# Interface edits in a minibinder against YbeY

The target was the alphaproteobacterial endoribonuclease YbeY, an enzyme involved in ribosomal RNA maturation.

Target sequence: MIESLVEDEGWFEALPGLEGLVGDCLSAAASAEPALDREIALLFCDDAAIMELNSRFRGKDRPTNVLSFPSGQEKGFLGDIAIARETCLAEAADKNIPLRDHAAHLIIHGMLHLIGYDHETEGEAAVMERREAEILRAMGIAHPYGGE

Starting binder, 94 residues: MKLSEKTINNIVSRVAAILLEAETPGTKKVIEDVIKILKEQLQEGKPFLKINYKLKMKIKNNVKDKKDKEKLMKKLSEGLRVLAEYQKKIYKQQ

Modelled complex:
């Protein structure tokens, strides 16, 4: 189960069908990674809000696109994800892709972090990027690393 | 997240002290409600981002004066650093 917490109502205008996309992301990701079939809270916020979270938890005073907060529990609540509208819009525009596709990628990226995927090394990054691409392909979304 | 009652009371007391720095006659009731919600959500083991969301929405929806709202929102942000002390791990997109 995934609960969407829309703190920034600008998300509804930027991403019509947001709830459907979130459901599709969980369905596709949980099919590939059954460990994701747990409770997740997904916060749709703005750059100011995610900058506050980034500052508090990471000591950085800048916006970021997505933050993930694993619960550390074996059962029940899996964790939280926060995604920032303005940064996501700017990145999608820079990449010349639909916001829907970029948001789906960031949501799935955040979900994989909740179950222990990481990108601290090149090997870890390659594994995580491949899994992200597989899940997005199942949703009909082009490879996020597809310039390869 | 499972916190002891002692830890919950410590968190609530620290957040309350911070919020009360922004108290006005127009925010007194909202601050009381925020403190109550914080304690209840922590006792129920709710996720920190959900707690954060709920407290912000309580202020947003119930404080009419713009300056009061801005001051209280800033103090809530300061208070939420106390909650961050109990979150072990975070990630971001590179």
């Amino acid at each position: 189960m995934i609960e969407s917490l829309v703190e920034d109502e600008g998300w509804f205008e930027a991403l019509p069908g947001l709830e459907g996309l979130v459901g599709d992301c969980l369905s596709a990701a949980a099919s590939a990674e059954p460990a994701l079939d747990r409770e997740i809270a997904l916060l749709f916020c703005d750059d100011a809000a995610i900058m506050e979270l980034n500052s508090r938890f990471r000591g950085k005073d800048r916006p970021t696109n997505v933050l993930s907060f694993p619960s550390g529990q074996e059962k029940g609540f899996l964790g939280d994800i926060a995604i920032a509208r303005e940064t996501c819009l700017a990145e999608a525009a820079d990449k010349n892709i639909p916001l829907r596709d970029h948001a789906a990628h960031l949501i799935i990226h955040g979900m994989l972090h909740l179950i222990g995927y990481d990108h601290e090394t090149e090997g870890e990054a390659a594994v995580m990027e491949r899994r992200e691409a597989e899940i997005l392909r199942a949703m009909g979304i082009a490879h996020p690393y597809g310039g390869e | 997240m499972k916190l002891s009652e002692k830890t919950i009371n410590n968190i609530v007391s620290r957040v309350a002290a911070i919020l009360l720095e922004a108290e006005t006659p127009g925010t007194k009731k909202v601050i009381e409600d925020v403190i109550k919600i914080l304690k209840e959500q922590l006792q129920e083991g709710k996720p920190f981002l959900k707690i954060n969301y709920k407290l912000k929405m309580k202020i947003k929806n119930n404080v009419k004066d713009k300056k009061d709202k801005e001051k209280l929102m800033k103090k809530l942000s300061e208070g939420l650093r106390v909650l961050a002390e109990y979150q072990k791990k975070i990630y971001k997109q590179q």

The target site combined hydrophobic side chains on strands (L5, L43, F69), a helix (L53, F57) and a loop (F77) with the acidic E3, E7, E39, E52 and D80 and the basic R56. All structures and binding outcomes here were computed rather than measured. Each design was made from, and compared with, the parent sequence, meaning the best one up to that point.

## Design 1: L49K

Carrying L49K, the binder formed a far weaker predicted interaction than the parent sequence. Binder L49, in helix 3, had rested against target L53, F69 and D80, with a backbone hydrogen bond to D80. The variant could not be placed reliably, probably because burying a charge in this largely hydrophobic patch was costly.

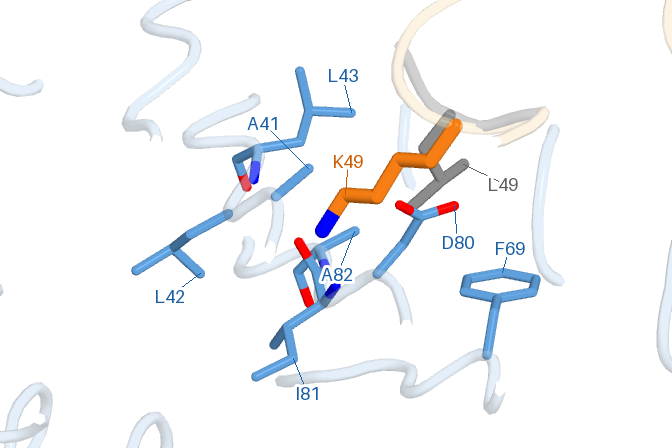
L49K laid onto the parent pose near target L43, F69 and D80, with the old side chain gray, the new one orange and target residues blue. In every panel, a dashed line is a polar contact in that particular model; only those that persist from model to model count as bonds in the text.

## Design 2: K50A

All told, the K50A variant was predicted to bind more weakly. Binder K50, in helix 3, had formed a salt bridge with target E3 and touched target L5. Alanine lacked the charge and reach for this, and the modelled pose became uncertain.

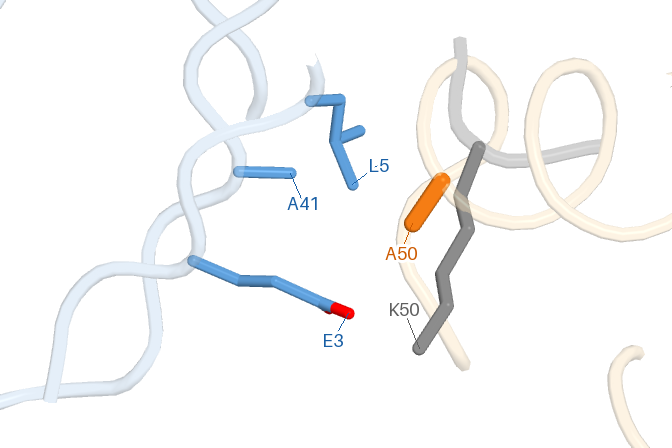
K50A near target E3, L5 and A41.

## Design 3: F48Y

Judged against the parent sequence, F48Y improved predicted binding and was carried forward. Binder F48, in helix 3, had only grazed target D80. In a shifted pose, tyrosine met target L53 and F57, hydrogen-bonded to R56 and made a backbone hydrogen bond to D80. Its hydroxyl plausibly suited this border between hydrophobic and polar surface.

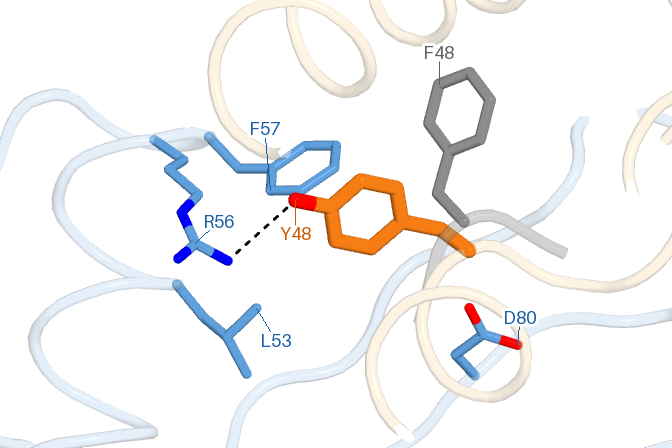
F48Y near target L53, R56, F57 and D80.

## Design 4: P47S+L49I+L80K

Introduced together, P47S+L49I+L80K gave improved predicted affinity, and all three were carried forward. Binder loop residue S47 kept proline's contact with target F77 and added a hydrogen bond to target D80. Binder I49 still lay against target L43, L53, F69 and D80, though without the backbone hydrogen bond. In helix 4, L80K traded contact with target R56 for a salt bridge to target E52. Binder K50 also switched its salt bridge from target E3 to E39. This comparison could not credit any single edit.

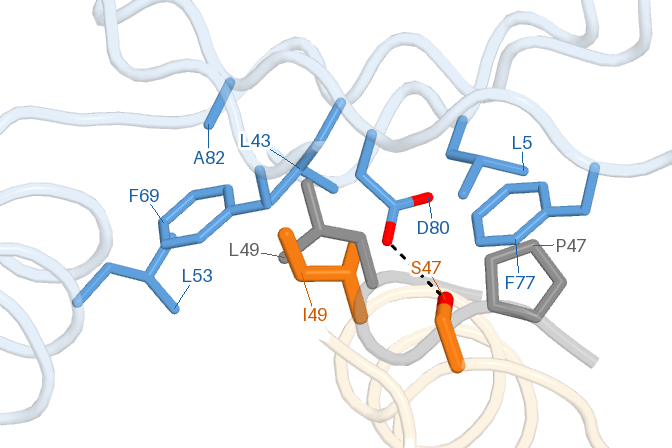
L49I and P47S near target L43, L53, F69, F77 and D80.

## Design 5: I49A+K50W+K80D

For I49A+K50W+K80D, predicted affinity fell sharply. No dependable pose emerged, and any of the edits could have contributed. Alanine removed most of the hydrophobic bulk at binder position 49, tryptophan could not form the salt bridge to target E39, and aspartate would have faced a like charge in target E52.

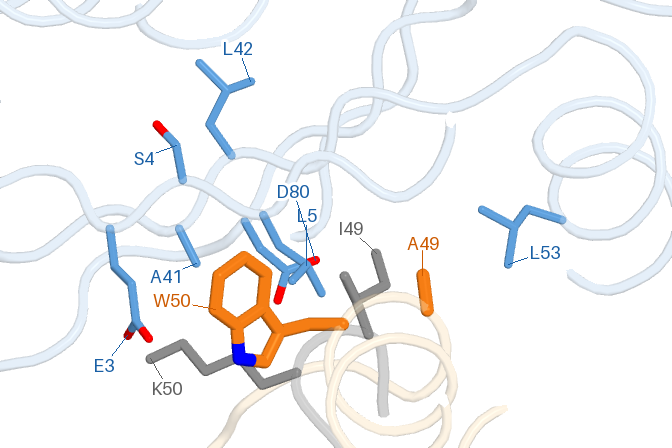
K50W and I49A near target E3, L5, A41, L53 and D80.

## Design 6: Y48I

With Y48I, the target was expected to be held far more weakly. In the parent sequence, binder Y48 leaned on target L53, whereas isoleucine made no lasting contact. Binder K50 also swung from target E39 back to E3. Hydrophobicity alone seemed insufficient at position 48, perhaps because a short, branched side chain lacked tyrosine's reach and hydroxyl.

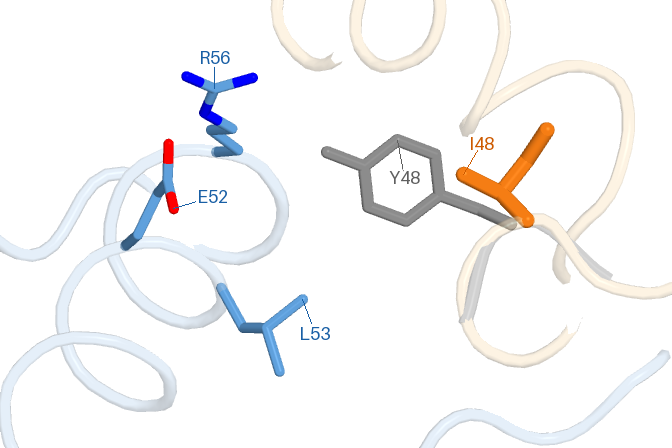
Y48I near target E52, L53 and R56.

## Design 7: K50S

Carrying K50S, the binder formed a weaker modelled interaction. Serine hydrogen-bonded to target D80 but gave up lysine's salt bridge to target E39 and its contacts with A41 and F77. New salt bridges from binder K46 and K54 to target E39 and E3, respectively, apparently did not compensate, suggesting that lysine's long aliphatic stem mattered alongside its charge.

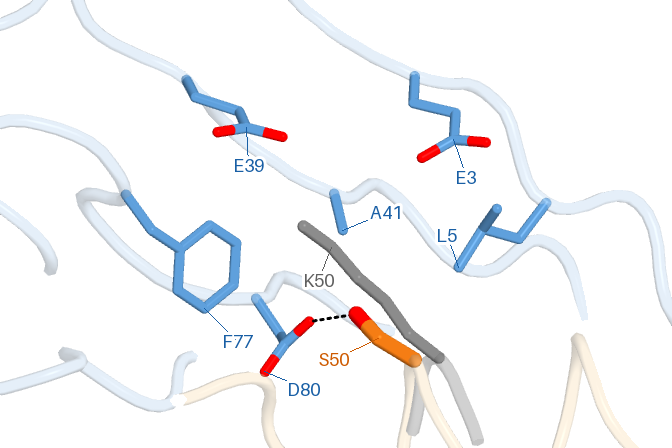
K50S near target E39, A41, F77 and D80.

## Design 8: K46M

Overall, the K46M variant was predicted to bind about as well as the parent sequence, which was retained. Binder loop residue K46 had only brushed target E39, and methionine found no consistent partner. This fitted a peripheral position whose charge contributed little.

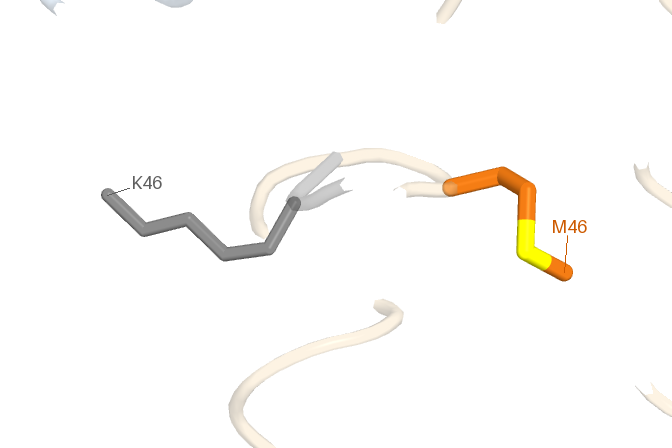
K46M, with the old binder laid onto the new pose and no target residue close enough to draw.

## Design 9: I49R

Relative to the parent sequence, I49R greatly diminished predicted binding. Isoleucine had nestled among target L43, L53, F69 and D80, while the arginine variant had no reliable placement. As with lysine, the nearby target D80 apparently could not offset putting a long, charged side chain among hydrophobic ones.

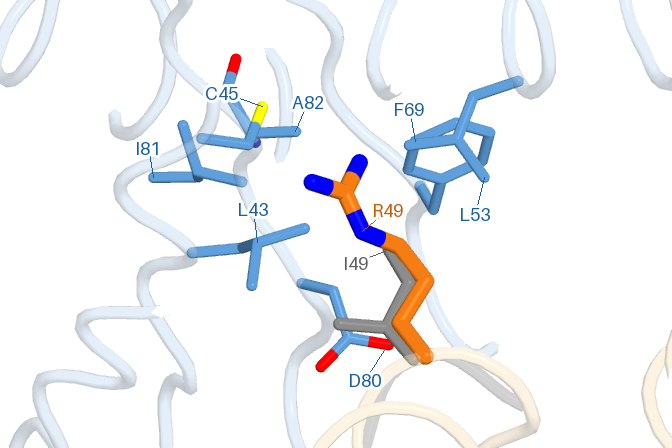
I49R laid onto the parent pose near target L43, L53, F69 and D80.

## Design 10: S47M+Y48Q+K80T

Introduced into the binder, S47M+Y48Q+K80T compromised predicted affinity. The pose shifted, and binder M47 spread over target F69, P70, S71 and F77 but lacked serine's hydrogen bond to D80. Binder Q48 touched target F57 instead of L53, and binder T80 hydrogen-bonded to target R56 in place of the salt bridge to E52. The new contacts presumably did not repay those lost, although the edits' effects could not be separated.

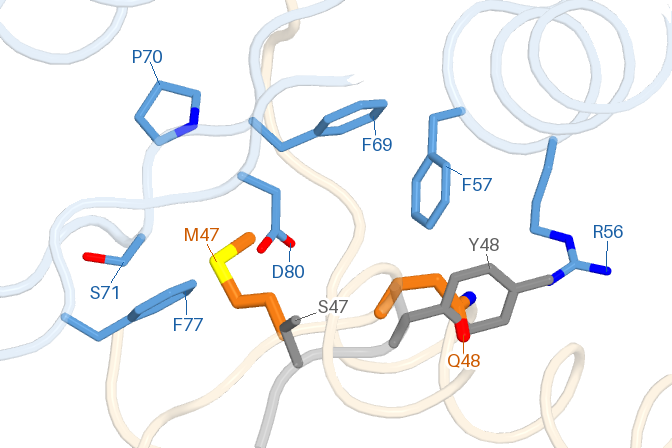
S47M and Y48Q near target F57, F69, P70, F77 and D80.

## Design 11: Y48R+I49P+K80S

For Y48R+I49P+K80S, computed affinity dropped steeply. With no trustworthy pose, the causes could only be inferred. Proline may have distorted binder helix 3 while removing isoleucine's hydrophobic contacts. Arginine replaced an aromatic ring with a positive charge near target R56, and serine could not keep the salt bridge to target E52.

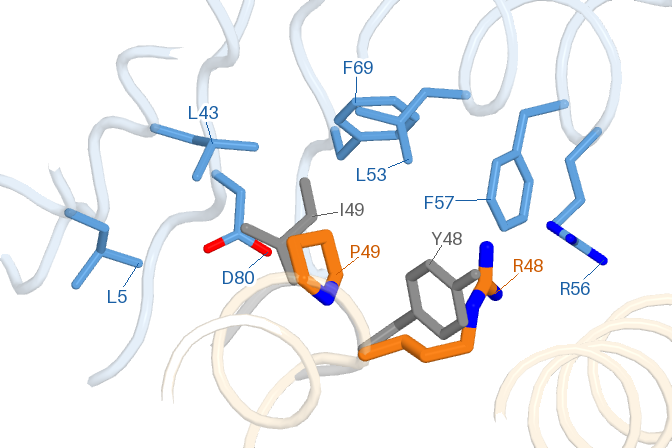
I49P and Y48R laid onto the parent pose near target L43, L53, R56 and F69.

## Design 12: Q87V+Y91M+Q94E

With Q87V+Y91M+Q94E, the target was expected to be held about equally tightly, and the parent sequence stayed. In binder helix 4, V87 and M91 both maintained contact with target F57, though Y91's contact with target F69 and hydrogen bond to D80 disappeared. The binder's terminal residue went from glancing contacts to no persistent ones. This end seemed tolerant, although opposing effects could have cancelled.

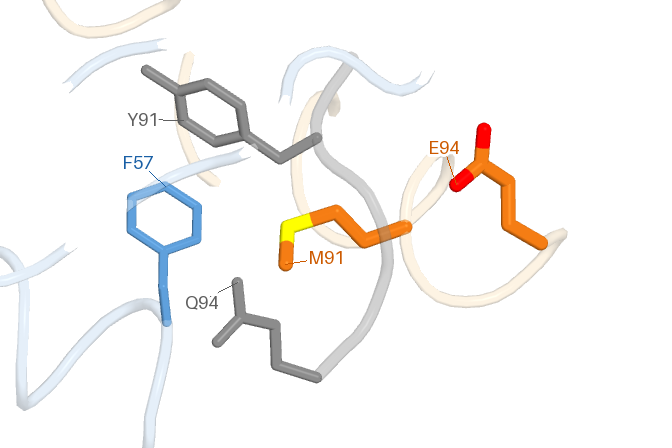
Y91M and Q94E with target F57, the old binder laid onto the new pose.

## Design 13: K80L

Carrying K80L, the binder formed a stronger predicted interaction, and this return to the starting residue was kept. Leucine surrendered the salt bridge to target E52 and only skimmed target R56, but binder S77 gained hydrogen bonds to both. The benefit may therefore have been indirect. The result also suggested that design 4 owed its gain to P47S, L49I or both.

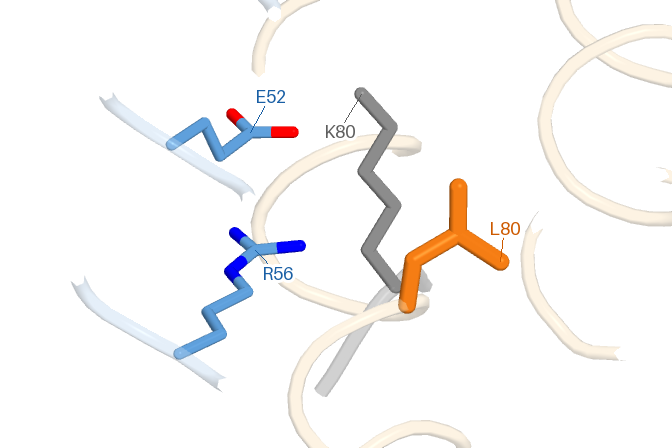
K80L near target E52 and R56.

## Design 14: Q87Y

All told, the Q87Y variant was predicted to bind more strongly and became the parent sequence. Both glutamine and tyrosine at this helix 4 position contacted target F57. An aromatic ring plausibly offered that phenylalanine a broader surface, but no new partner appeared, so the contacts did not fully explain the gain.

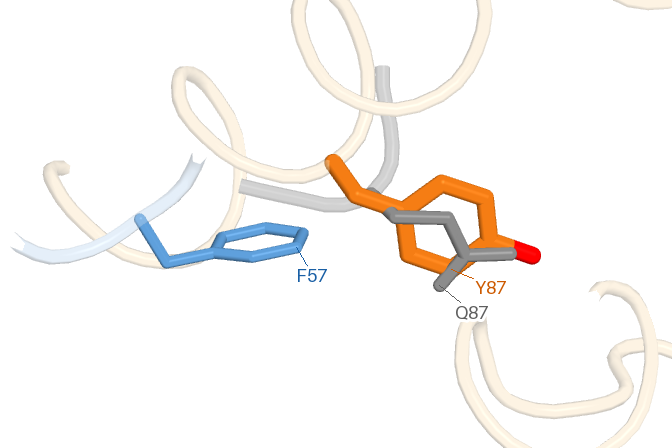
Q87Y beside target F57.

## Design 15: Y53Q

Judged against the parent sequence, Y53Q diminished predicted binding. Binder Y53, in helix 3, had lain across target L5, V6, E7 and L43. Glutamine retained all but V6, yet its smaller, polar side chain probably covered the two leucines less effectively.

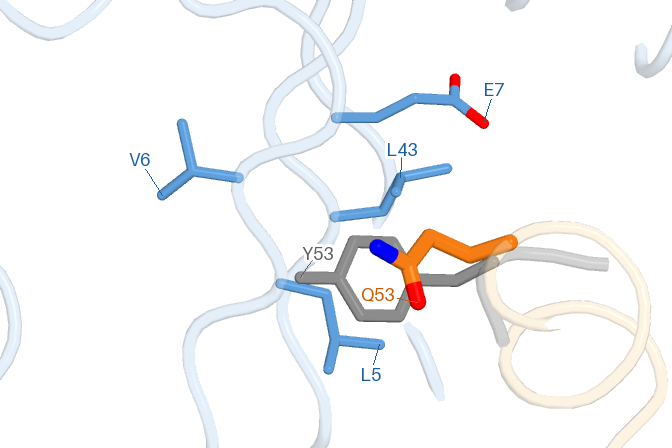
Y53Q near target L5, V6, E7 and L43.

## Final sequence: P47S+F48Y+L49I+Q87Y

Design 14 was the best overall, with a confidently modelled interface and far stronger predicted binding than the starting binder.

Final sequence: MKLSEKTINNIVSRVAAILLEAETPGTKKVIEDVIKILKEQLQEGKSYIKINYKLKMKIKNNVKDKKDKEKLMKKLSEGLRVLAEYYKKIYKQQ

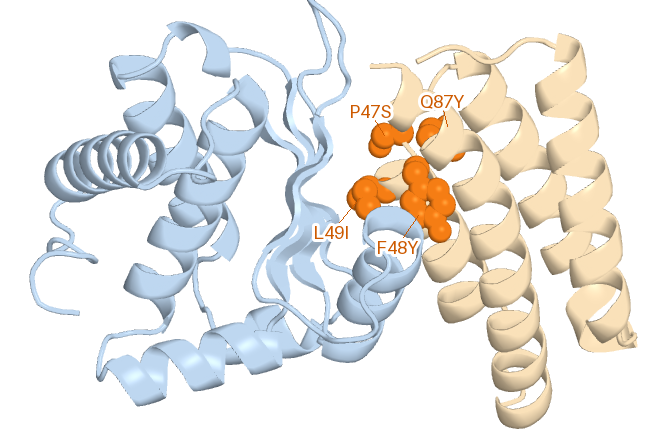
The final complex, with the target pale blue, the binder pale orange and the side chains changed by P47S+F48Y+L49I+Q87Y as orange spheres.

## What this target wants from a binder

The predictions favored an interface centered on binder helix 3. Position 49 called for a bulky aliphatic residue, such as isoleucine, against target L43, L53 and F69. Tyrosine was preferred at binder position 48, reaching target L53, F57 and R56, and at position 53, covering the target's strand surface around L5. Lysine at binder position 50 supplied both nonpolar contact and a salt bridge to target E39.

Around that core, the best binder had serine at 47 to hydrogen-bond with target D80, leucine rather than lysine at 80, and tyrosine at 87 against target F57. Binder positions 46, 91 and 94 appeared more permissive.

The predictions disfavored a positive charge at binder position 49, short side chains at 50, isoleucine at 48 and glutamine at 53. Alanine and proline at 49 also looked risky, though they were tried only alongside other edits.